The target is a DUF2690 domain-containing protein from Streptomyces.

Target sequence: MRIPALFGRTAVIAVASAALATGFTGSASAASRDGQDPISSGCSATAVTAASRALYAKGAQVGTVELRYSTACRTTWVRVYSDGPNFGGYVNRVQDGATQWCGGPSIAANGQETCFSAMLNDAGYTSWAAGYASDVIGYDESGTHTTSAY

Starting binder sequence: QEEELRLFLLRLIRRLRRRVGPSGGLTVNDPENMSLSELIQFLKENADFFKDISPETVEEFVEAYFNAPPSQRRQLRREFKQLAFPPAPEA

This is the structural model for those sequences.
């Protein structure tokens, strides 16, 4: 082995690379909140519904799609409420087409099925949400509809 | 209305089975083929696995459901789910 000092520098470079990678990964991920969870990030504490769209199947409202916005974090995500099991949605950022899809279903405090997505950074951007819902059996579906952009 | 209620109860039982897990002591074989009467009886016999359900609340729900006009059944289903399961955090 030619250069133990170079191998020691390789270890120092690895530490520096780990610090740079950690810095880049952490800084890039932290500066961009894309893909972060609205609850664990704390962003949902200042969340408002910036836009919403009622979802209908055969003339009866079966759900709602909401564009959620965190005023403190300036992030956005989708939330969907549905009477039935066939539901979902996504948020889309207009400027670059970035999307985040609703996660797995849960039961809301009001007894409906619900899901929400990870966030997109919306500082200086515009986003809209799309969603669909179904009746309690899942036979009558709304089709996919969008909110206004915010 | 009977099939609507049957499918609703079936979905509640499927959700319960997922929460309890295979080692949790809940036994149900082929719930997809159970009649409405069998699903109601299953709920009553296994009420203690749910958050706030008793055999009496199952009976009251079923009676209310059949006596309600279609426009009110949506709210009855929501109220029963609120008794059956704790809500998840919402964002």
């Amino acid at each position: 082995m030619r250069i133990p000092a170079l191998f020691g520098r390789t270890a120092v470079i690895a530490v520096a690379s780990a610090a740079l990678a950690t810095g880049f990964t952490g800084s890039a991920s932290a500066a961009s909140r894309d893909g972060q969870d609205p609850i664990s990030s704390g962003c949902s504490a200042t969340a408002v519904t910036a836009a919403s769209r009622a979802l209908y199947a055969k003339g009866a409202q079966v759900g709602t799609v909401e564009l959620r916005y965190s005023t403190a974090c300036r992030t956005t995500w989708v939330r969907v409420y549905s009477d039935g099991p066939n539901f979902g949605g996504y948020v889309n950022r207009v400027q670059d087409g970035a999307t985040q899809w609703c996660g797995g279903p849960s039961i809301a405090a009001n007894g409906q099925e619900t899901c929400f997505s990870a966030m997109l950074n919306d500082a200086g951007y515009t986003s809209w949400a799309a969603g669909y819902a179904s009746d309690v059996i899942g036979y009558d579906e709304s089709g996919t509809h969008t909110t206004s952009a915010y | 209305q009977e099939e609507e209620l049957r499918l609703f109860l079936l979905r509640l039982i499927r959700r319960l089975r997922r929460r309890v897990g295979p080692s949790g002591g809940l036994t149900v074989n082929d719930p997809e083929n159970m009649s409405l009467s069998e699903l109601i009886q299953f709920l009553k016999e296994n009420a203690d696995f749910f958050k706030d359900i008793s055999p009496e609340t199952v009976e009251e729900f079923v009676e209310a459901y059949f006596n309600a006009p279609p426009s009110q059944r949506r709210q009855l289903r929501r109220e029963f789910k609120q008794l059956a399961f704790p809500p998840a955090p919402e964002a």

Every structure and every change in binding described here is a computer prediction, not a measurement.

What happens when the starting binder, our first baseline, takes K81Y and F85G together? Its Lys81, on helix 4, hydrogen-bonds to the backbone of the target's Gly111 and forms a salt bridge with Glu113, while its loop residue Phe85 rests on the target's Ile107.

Result: Predicted binding is far weaker, and the design finds no reliable placement on the target. Losing the charge, the hydrophobic ring or both could be responsible.

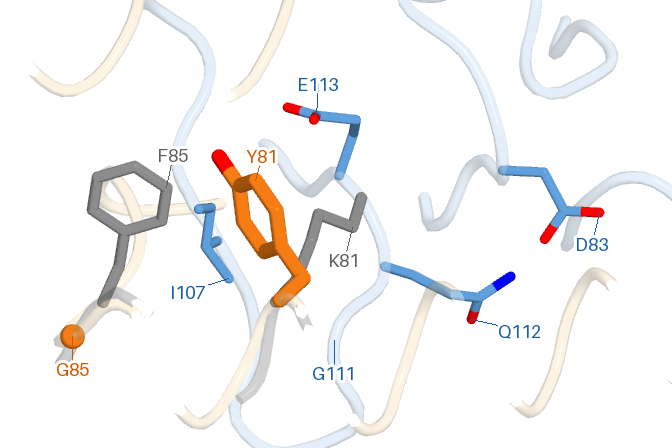
K81Y and F85G laid onto the earlier pose, with old side chains gray, new ones orange and target residues, including Ile107, Gly111 and Glu113, blue. Here and below, any dashes link polar atoms that lie close in one sampled model; some don't hold up in repeat predictions, and the text doesn't count them.

What about E4I with R11S, on helix 1? The binder's Glu4 lies against the target's Ile137, and its Arg11 contacts the target's Pro85, Glu113 and Val136 backbone.

Result: Predicted binding hardly moves, so the baseline stays. Ile4 only grazes the target and Ser11 makes no lasting contact, suggesting that Arg11's salt bridge is dispensable.

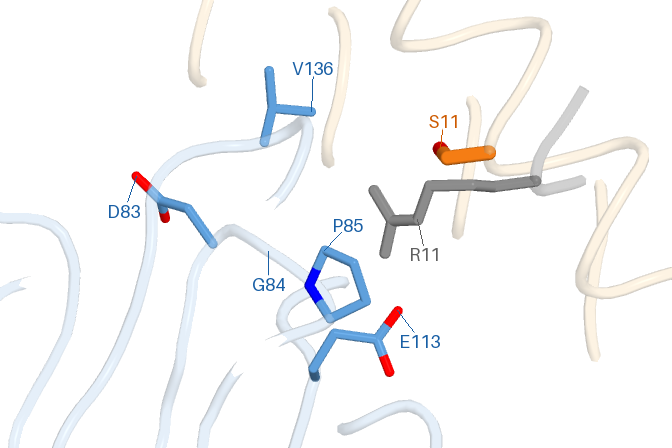
R11S beside the target's Pro85, Glu113 and Val136.

Suppose that same arginine takes R11H, along with R74K? The binder's Arg74, on helix 4, forms a salt bridge with the target's Asp83 and a hydrogen bond to the Gln61 backbone.

Result: Predicted binding is stronger, and this design becomes the baseline. Lys74 keeps the arginine's contacts, while His11 sits on the target's Pro85 and hydrogen-bonds to Glu113. A compact polar ring may suit that spot, though this pair alone cannot assign the credit.

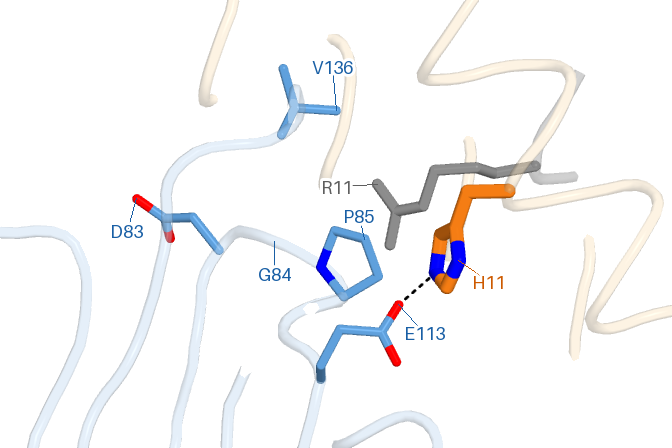
R11H beside the target's Pro85, Glu113 and Val136.

How does K81R fare alone? The binder's Lys81 still contacts the target's Gly111 and Glu113.

Result: The prediction is for stronger binding, so Arg81 is carried forward. It keeps the packing and backbone hydrogen bond at the target's Gly111 but lacks the salt bridge. Arginine's broad, flat tip may lie better against exposed backbone.

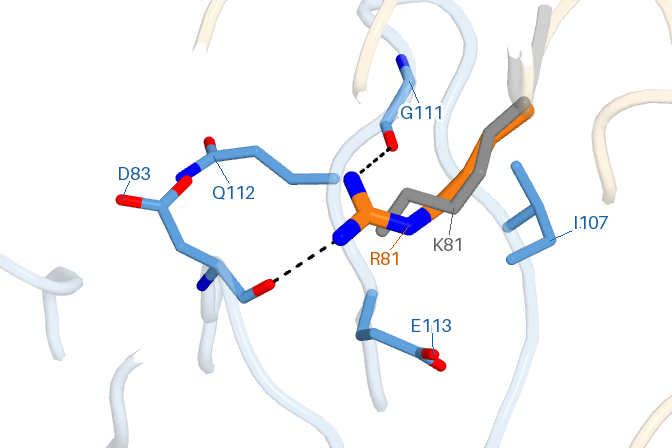
K81R near the target's Ile107, Gly111 and Glu113.

What does F8L do? The binder's Phe8, on helix 1, leans on the target's Val136.

Result: Predicted binding is about the same, and Phe8 stays. Leu8 loses steady contact, but the binder's Arg15 gains a hydrogen bond to the target's Pro105 backbone and its Arg77 a salt bridge with Asp135, which may compensate.

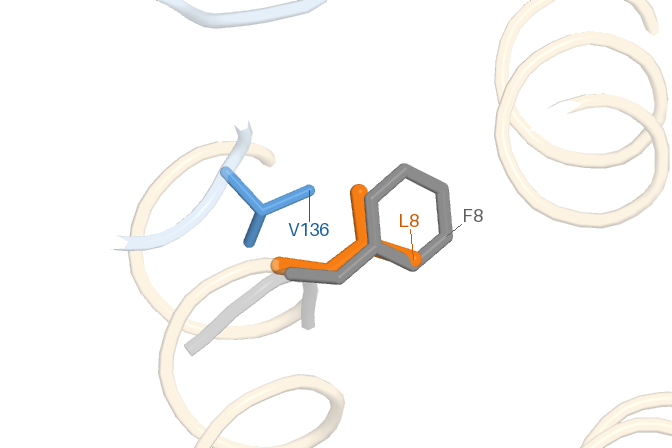
F8L beside the target's Val136.

And next door, L7W? The binder's Leu7 packs against the target's Ile137.

Result: This design is predicted to bind more strongly and becomes the baseline. Trp7 meets the same isoleucine, and its large ring probably buries more of that hydrophobic side chain.

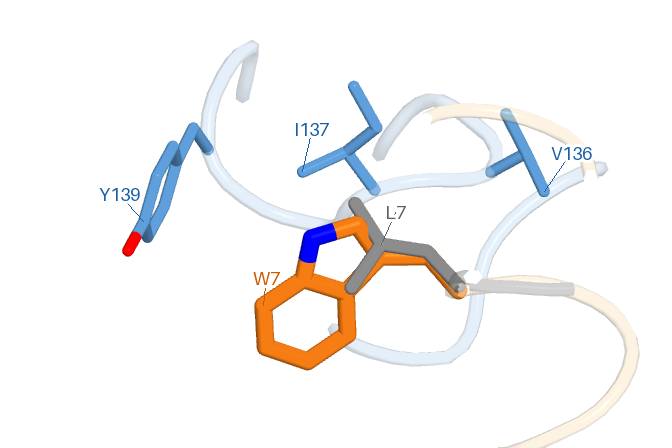
L7W near the target's Val136, Ile137 and Tyr139.

What follows from H11F with R15N? In this baseline, the binder's His11 touches the target's Pro85 and hydrogen-bonds to the Val136 backbone, while its Arg15 lies on Ile107 and pairs with Glu113.

Result: Predicted binding is much weaker, and both mutations are dropped. Phe11 presses on the target's Pro85 and Glu113, and Asn15 hydrogen-bonds to Glu113. Crowding a carboxylate with a nonpolar ring may be costly, but Asn15 also gives up the packing on Ile107.

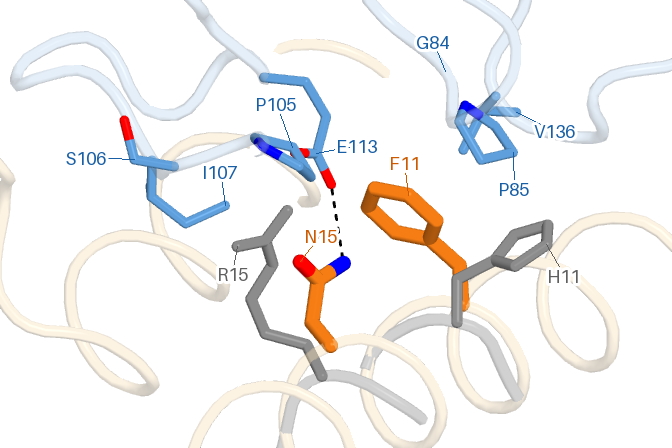
H11F and R15N near the target's Pro85, Ile107, Glu113 and Val136.

What if K74R restores the original residue? The binder's Lys74 engages the target's Asp83 and Gln61 backbone.

Result: There is no real change in predicted binding, so Lys74 remains. Arg74 loses the backbone bond but pairs with the target's Asp83 and Asp135. Either positive residue seems to serve, hinting that His11 drove the earlier gain.

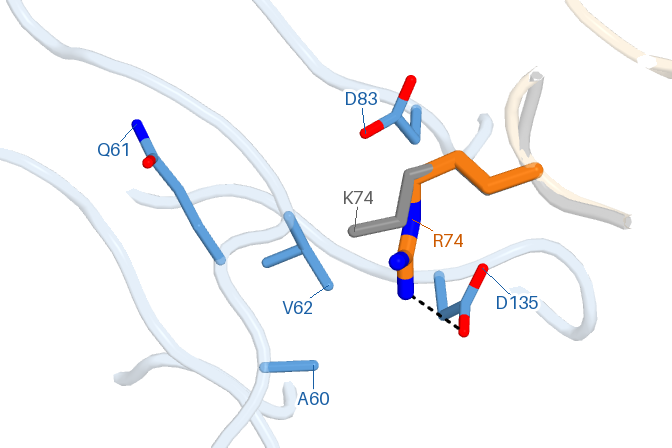
K74R near the target's Gln61, Asp83 and Asp135, with the old binder laid onto the new pose.

How about F8I with R77D? The binder's Phe8 and its Arg77, on helix 4, both pack against the target's Val136.

Result: Binding is predicted to be weaker, and the baseline holds. Both new residues still touch Val136, but the binder's His11 loses its bond to that residue's backbone. Asp77 may be repelled by the target's nearby aspartates, though Ile8 could share the blame.

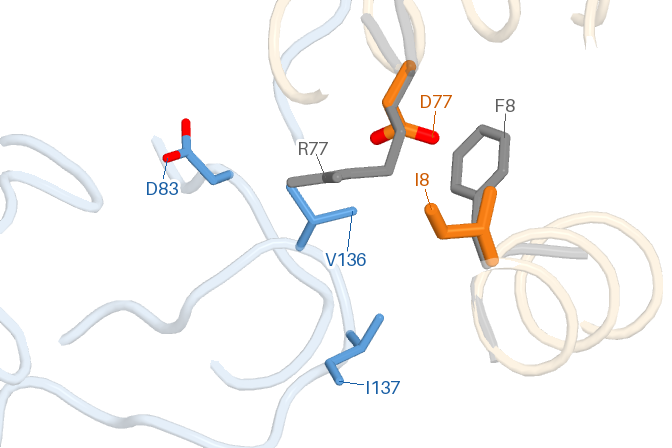
F8I and R77D near the target's Asp83, Val136 and Ile137, with the old binder laid onto the new pose.

What about the two ends, with E4D and A91S? The binder's Glu4 now touches the target's Val136. Its terminal Ala91 nestles among the target's Pro38, Ile39, Trp77 and Phe116, hydrogen-bonding through its backbone to Arg68 and Trp77.

Result: Predicted binding stays level, and neither mutation is kept. Asp4 still meets Val136. Ser91 loses some packing but retains the backbone bonds, which may matter more than its side chain.

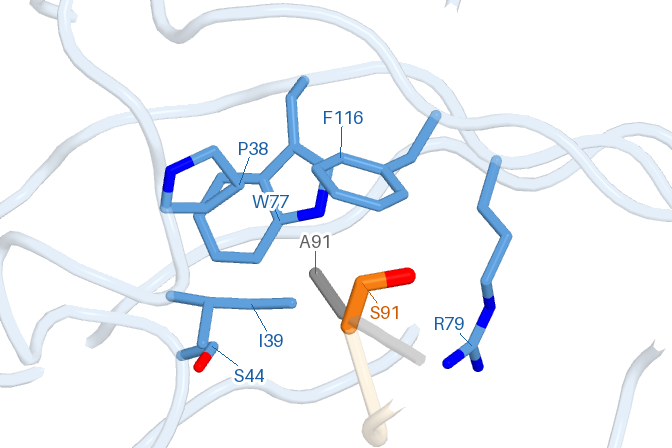
A91S among the target's Pro38, Ile39, Trp77 and Phe116.

What comes of Q82T with E90W? The binder's Gln82 lies on the target's Asn110 and Gly111, and its Glu90 touches Ala108 and hydrogen-bonds to the target's Tyr81. Both also hydrogen-bond to the target's Ala109 backbone.

Result: Predicted binding is far weaker, so the design is set aside. Thr82 and Trp90 only skim the surface, and the binder's Ala91 loses its packing on the target's Trp77. Threonine may be too short and tryptophan too bulky, but their effects cannot be separated.

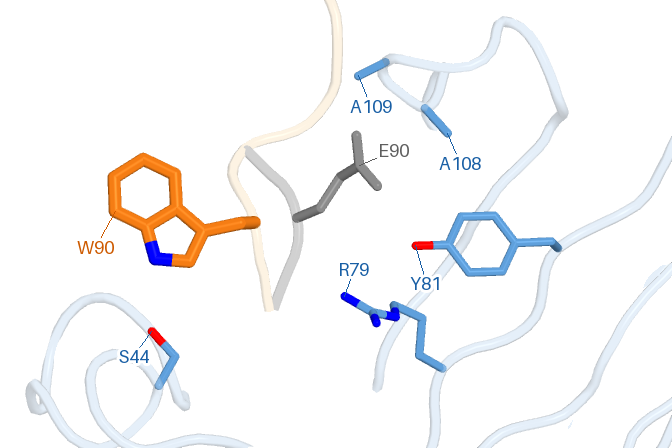
E90W near the target's Arg79, Tyr81, Ala108 and Ala109.

Where do R15L and I53V lead? The binder's Arg15 contacts the target's Ile107 and Glu113, whereas its Ile53, in a loop, has no regular contact with the target.

Result: Stronger binding is predicted, and both mutations join the baseline. Leu15 only brushes the target, Val53 still makes no steady contact, and the binder's His11 shifts its hydrogen bond to the target's Glu113. These contacts do not clearly explain the gain.

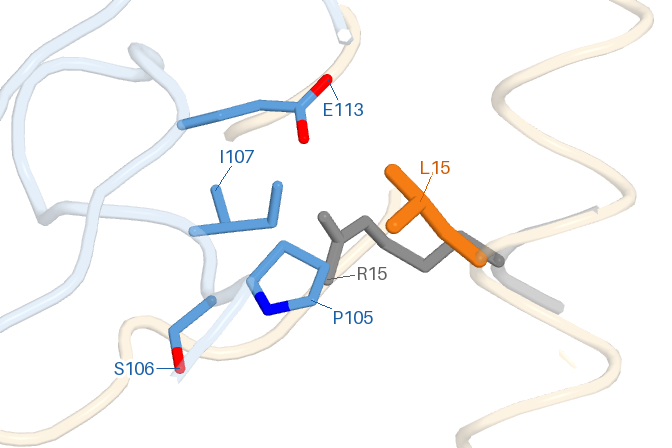
R15L near the target's Pro105, Ile107 and Glu113.

What if L15F is paired with A88S? The binder's Leu15 sits loosely by the target's Pro105, Ile107 and Glu113, and its Ala88 forms a backbone-to-backbone hydrogen bond with Ile107.

Result: Predicted binding is essentially unchanged, as is the baseline. Ser88 keeps the backbone bond, and Phe15 packs along the target's Pro105, Ser106 and Ile107. The binder's His11 swings back from the target's Glu113 to Val136, perhaps offsetting the added packing.

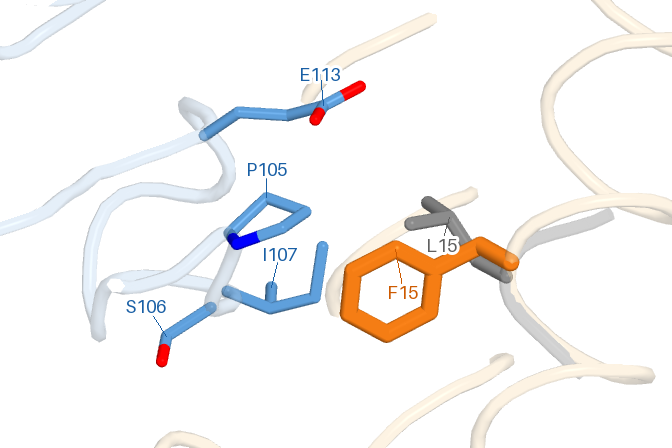
L15F beside the target's Pro105, Ser106 and Ile107.

What does R77H do on its own? The binder's Arg77 rests on the target's Val136.

Result: The mutation gives weaker predicted binding and is discarded. His77 still touches Val136, but the binder's Glu4 and Phe8 lose contact with it. As with Asp77, the likely cost is losing a long, positive side chain near the target's Asp135.

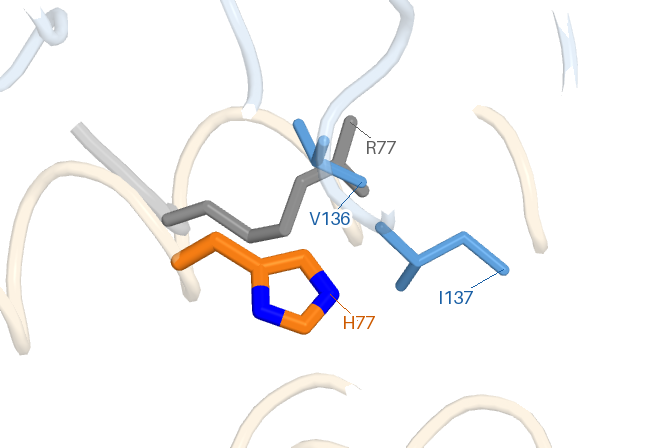
R77H near the target's Val136 and Ile137.

And E90Y by itself? The binder's Glu90 contacts the target's Tyr81, Ala108 and Ala109 backbone.

Result: Predicted binding is comparable, and Glu90 stays. Tyr90 trades those contacts for packing on the target's Arg79. Glutamate's hydrogen bonds therefore seem replaceable, and an aromatic ring is not necessarily harmful here.

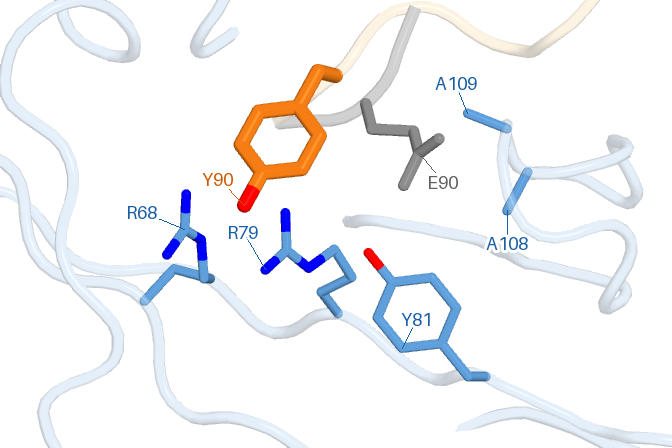
E90Y near the target's Arg79, Tyr81 and Ala109.

What happens with P87L, in the same tail? The binder's Pro87 sits against the target's Ala109.

Result: The design matches the baseline in predicted binding and is not adopted. Leu87 moves onto the target's Ile107, while the binder's Glu90 exchanges its bond to the target's Tyr81 for a salt bridge with Arg79. The tail appears able to rearrange at little cost.

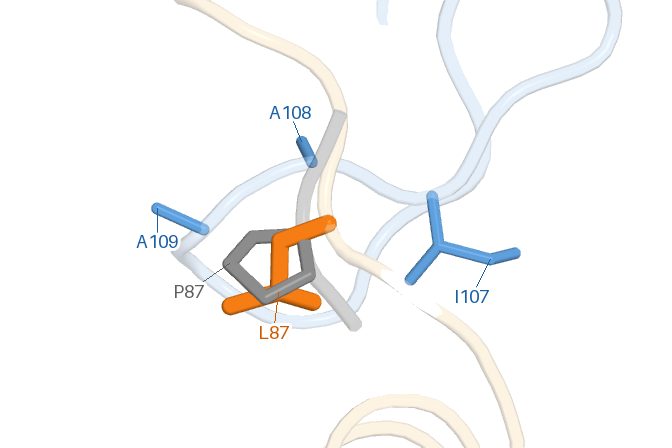
P87L beside the target's Ile107, Ala108 and Ala109.

How does E4S compare? The binder's Glu4 lies against the target's Val136.

Result: Predicted binding shows little difference, so Glu4 remains. Ser4 scarcely reaches the valine. With isoleucine and aspartate also tolerated, this position probably contributes little.

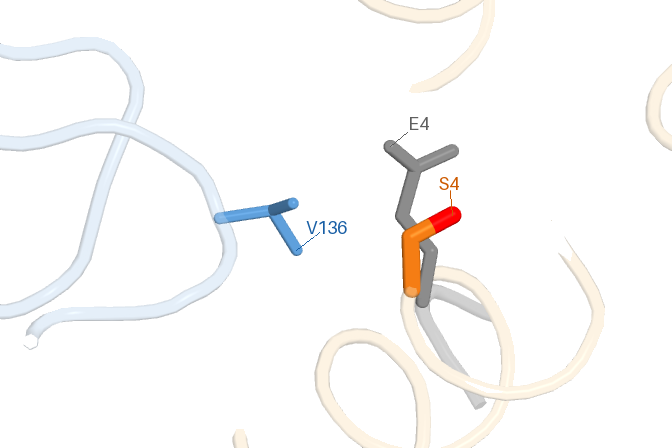
E4S beside the target's Val136.

What about Q82K? The binder's Gln82 packs on the target's Asn110 and Gly111 and hydrogen-bonds to the Ala109 backbone.

Result: Predicted binding is neither stronger nor weaker, and Gln82 stays. Lys82 keeps the packing without the hydrogen bond, suggesting that reach matters more than that bond.

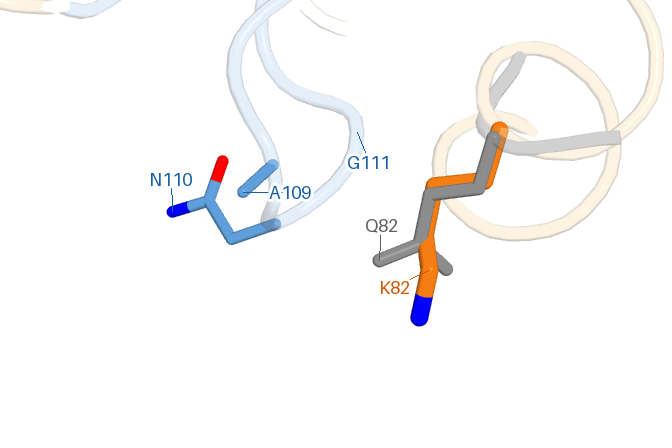
Q82K beside the target's Ala109, Asn110 and Gly111.

The best design carries L7W, R11H, R15L, I53V, R74K and K81R. It has a confidently modelled interface and far stronger predicted binding than the start.

Final binder sequence: QEEELRWFLLHLIRLLRRRVGPSGGLTVNDPENMSLSELIQFLKENADFFKDVSPETVEEFVEAYFNAPPSQRKQLRREFRQLAFPPAPEA

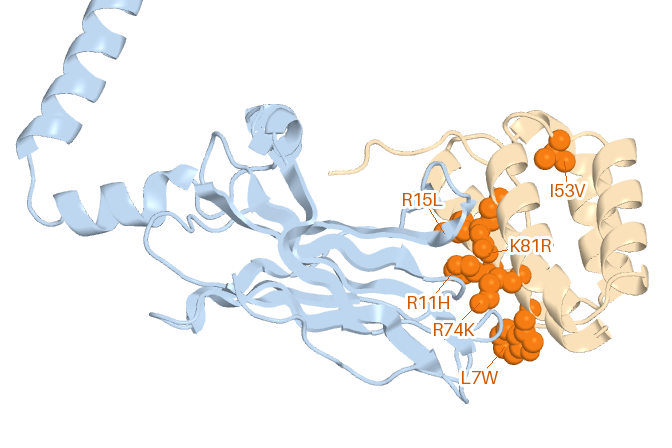
The final complex, with the target pale blue, the binder pale orange and side chains that differ from the start as orange spheres.

So what does this target want? On the binder's helix 1, the predictions favor tryptophan at 7 against the target's Ile137 and histidine at 11 between its Pro85 and Glu113. Binder position 15 accepts leucine or phenylalanine, and position 4 is permissive.

On helix 4, they favor long, positive side chains: lysine or arginine at 74, joining the untested Arg78 at the target's Asp83, arginine at 77 against its Val136, and arginine at 81 over its Gly111. Glutamine or lysine suits binder position 82.

The binder's tail places Phe85 on the target's Ile107 and holds on through backbone hydrogen bonds at 88 and 91, where alanine or serine fits. Binder positions 87 and 90 tolerate some change.

The predictions argue against replacing the binder's Arg77 with histidine and, less certainly, aspartate. They most strongly disfavor K81Y with F85G, H11F with R15N, and Q82T with E90W, although no single mutation in those pairs can be assigned the blame.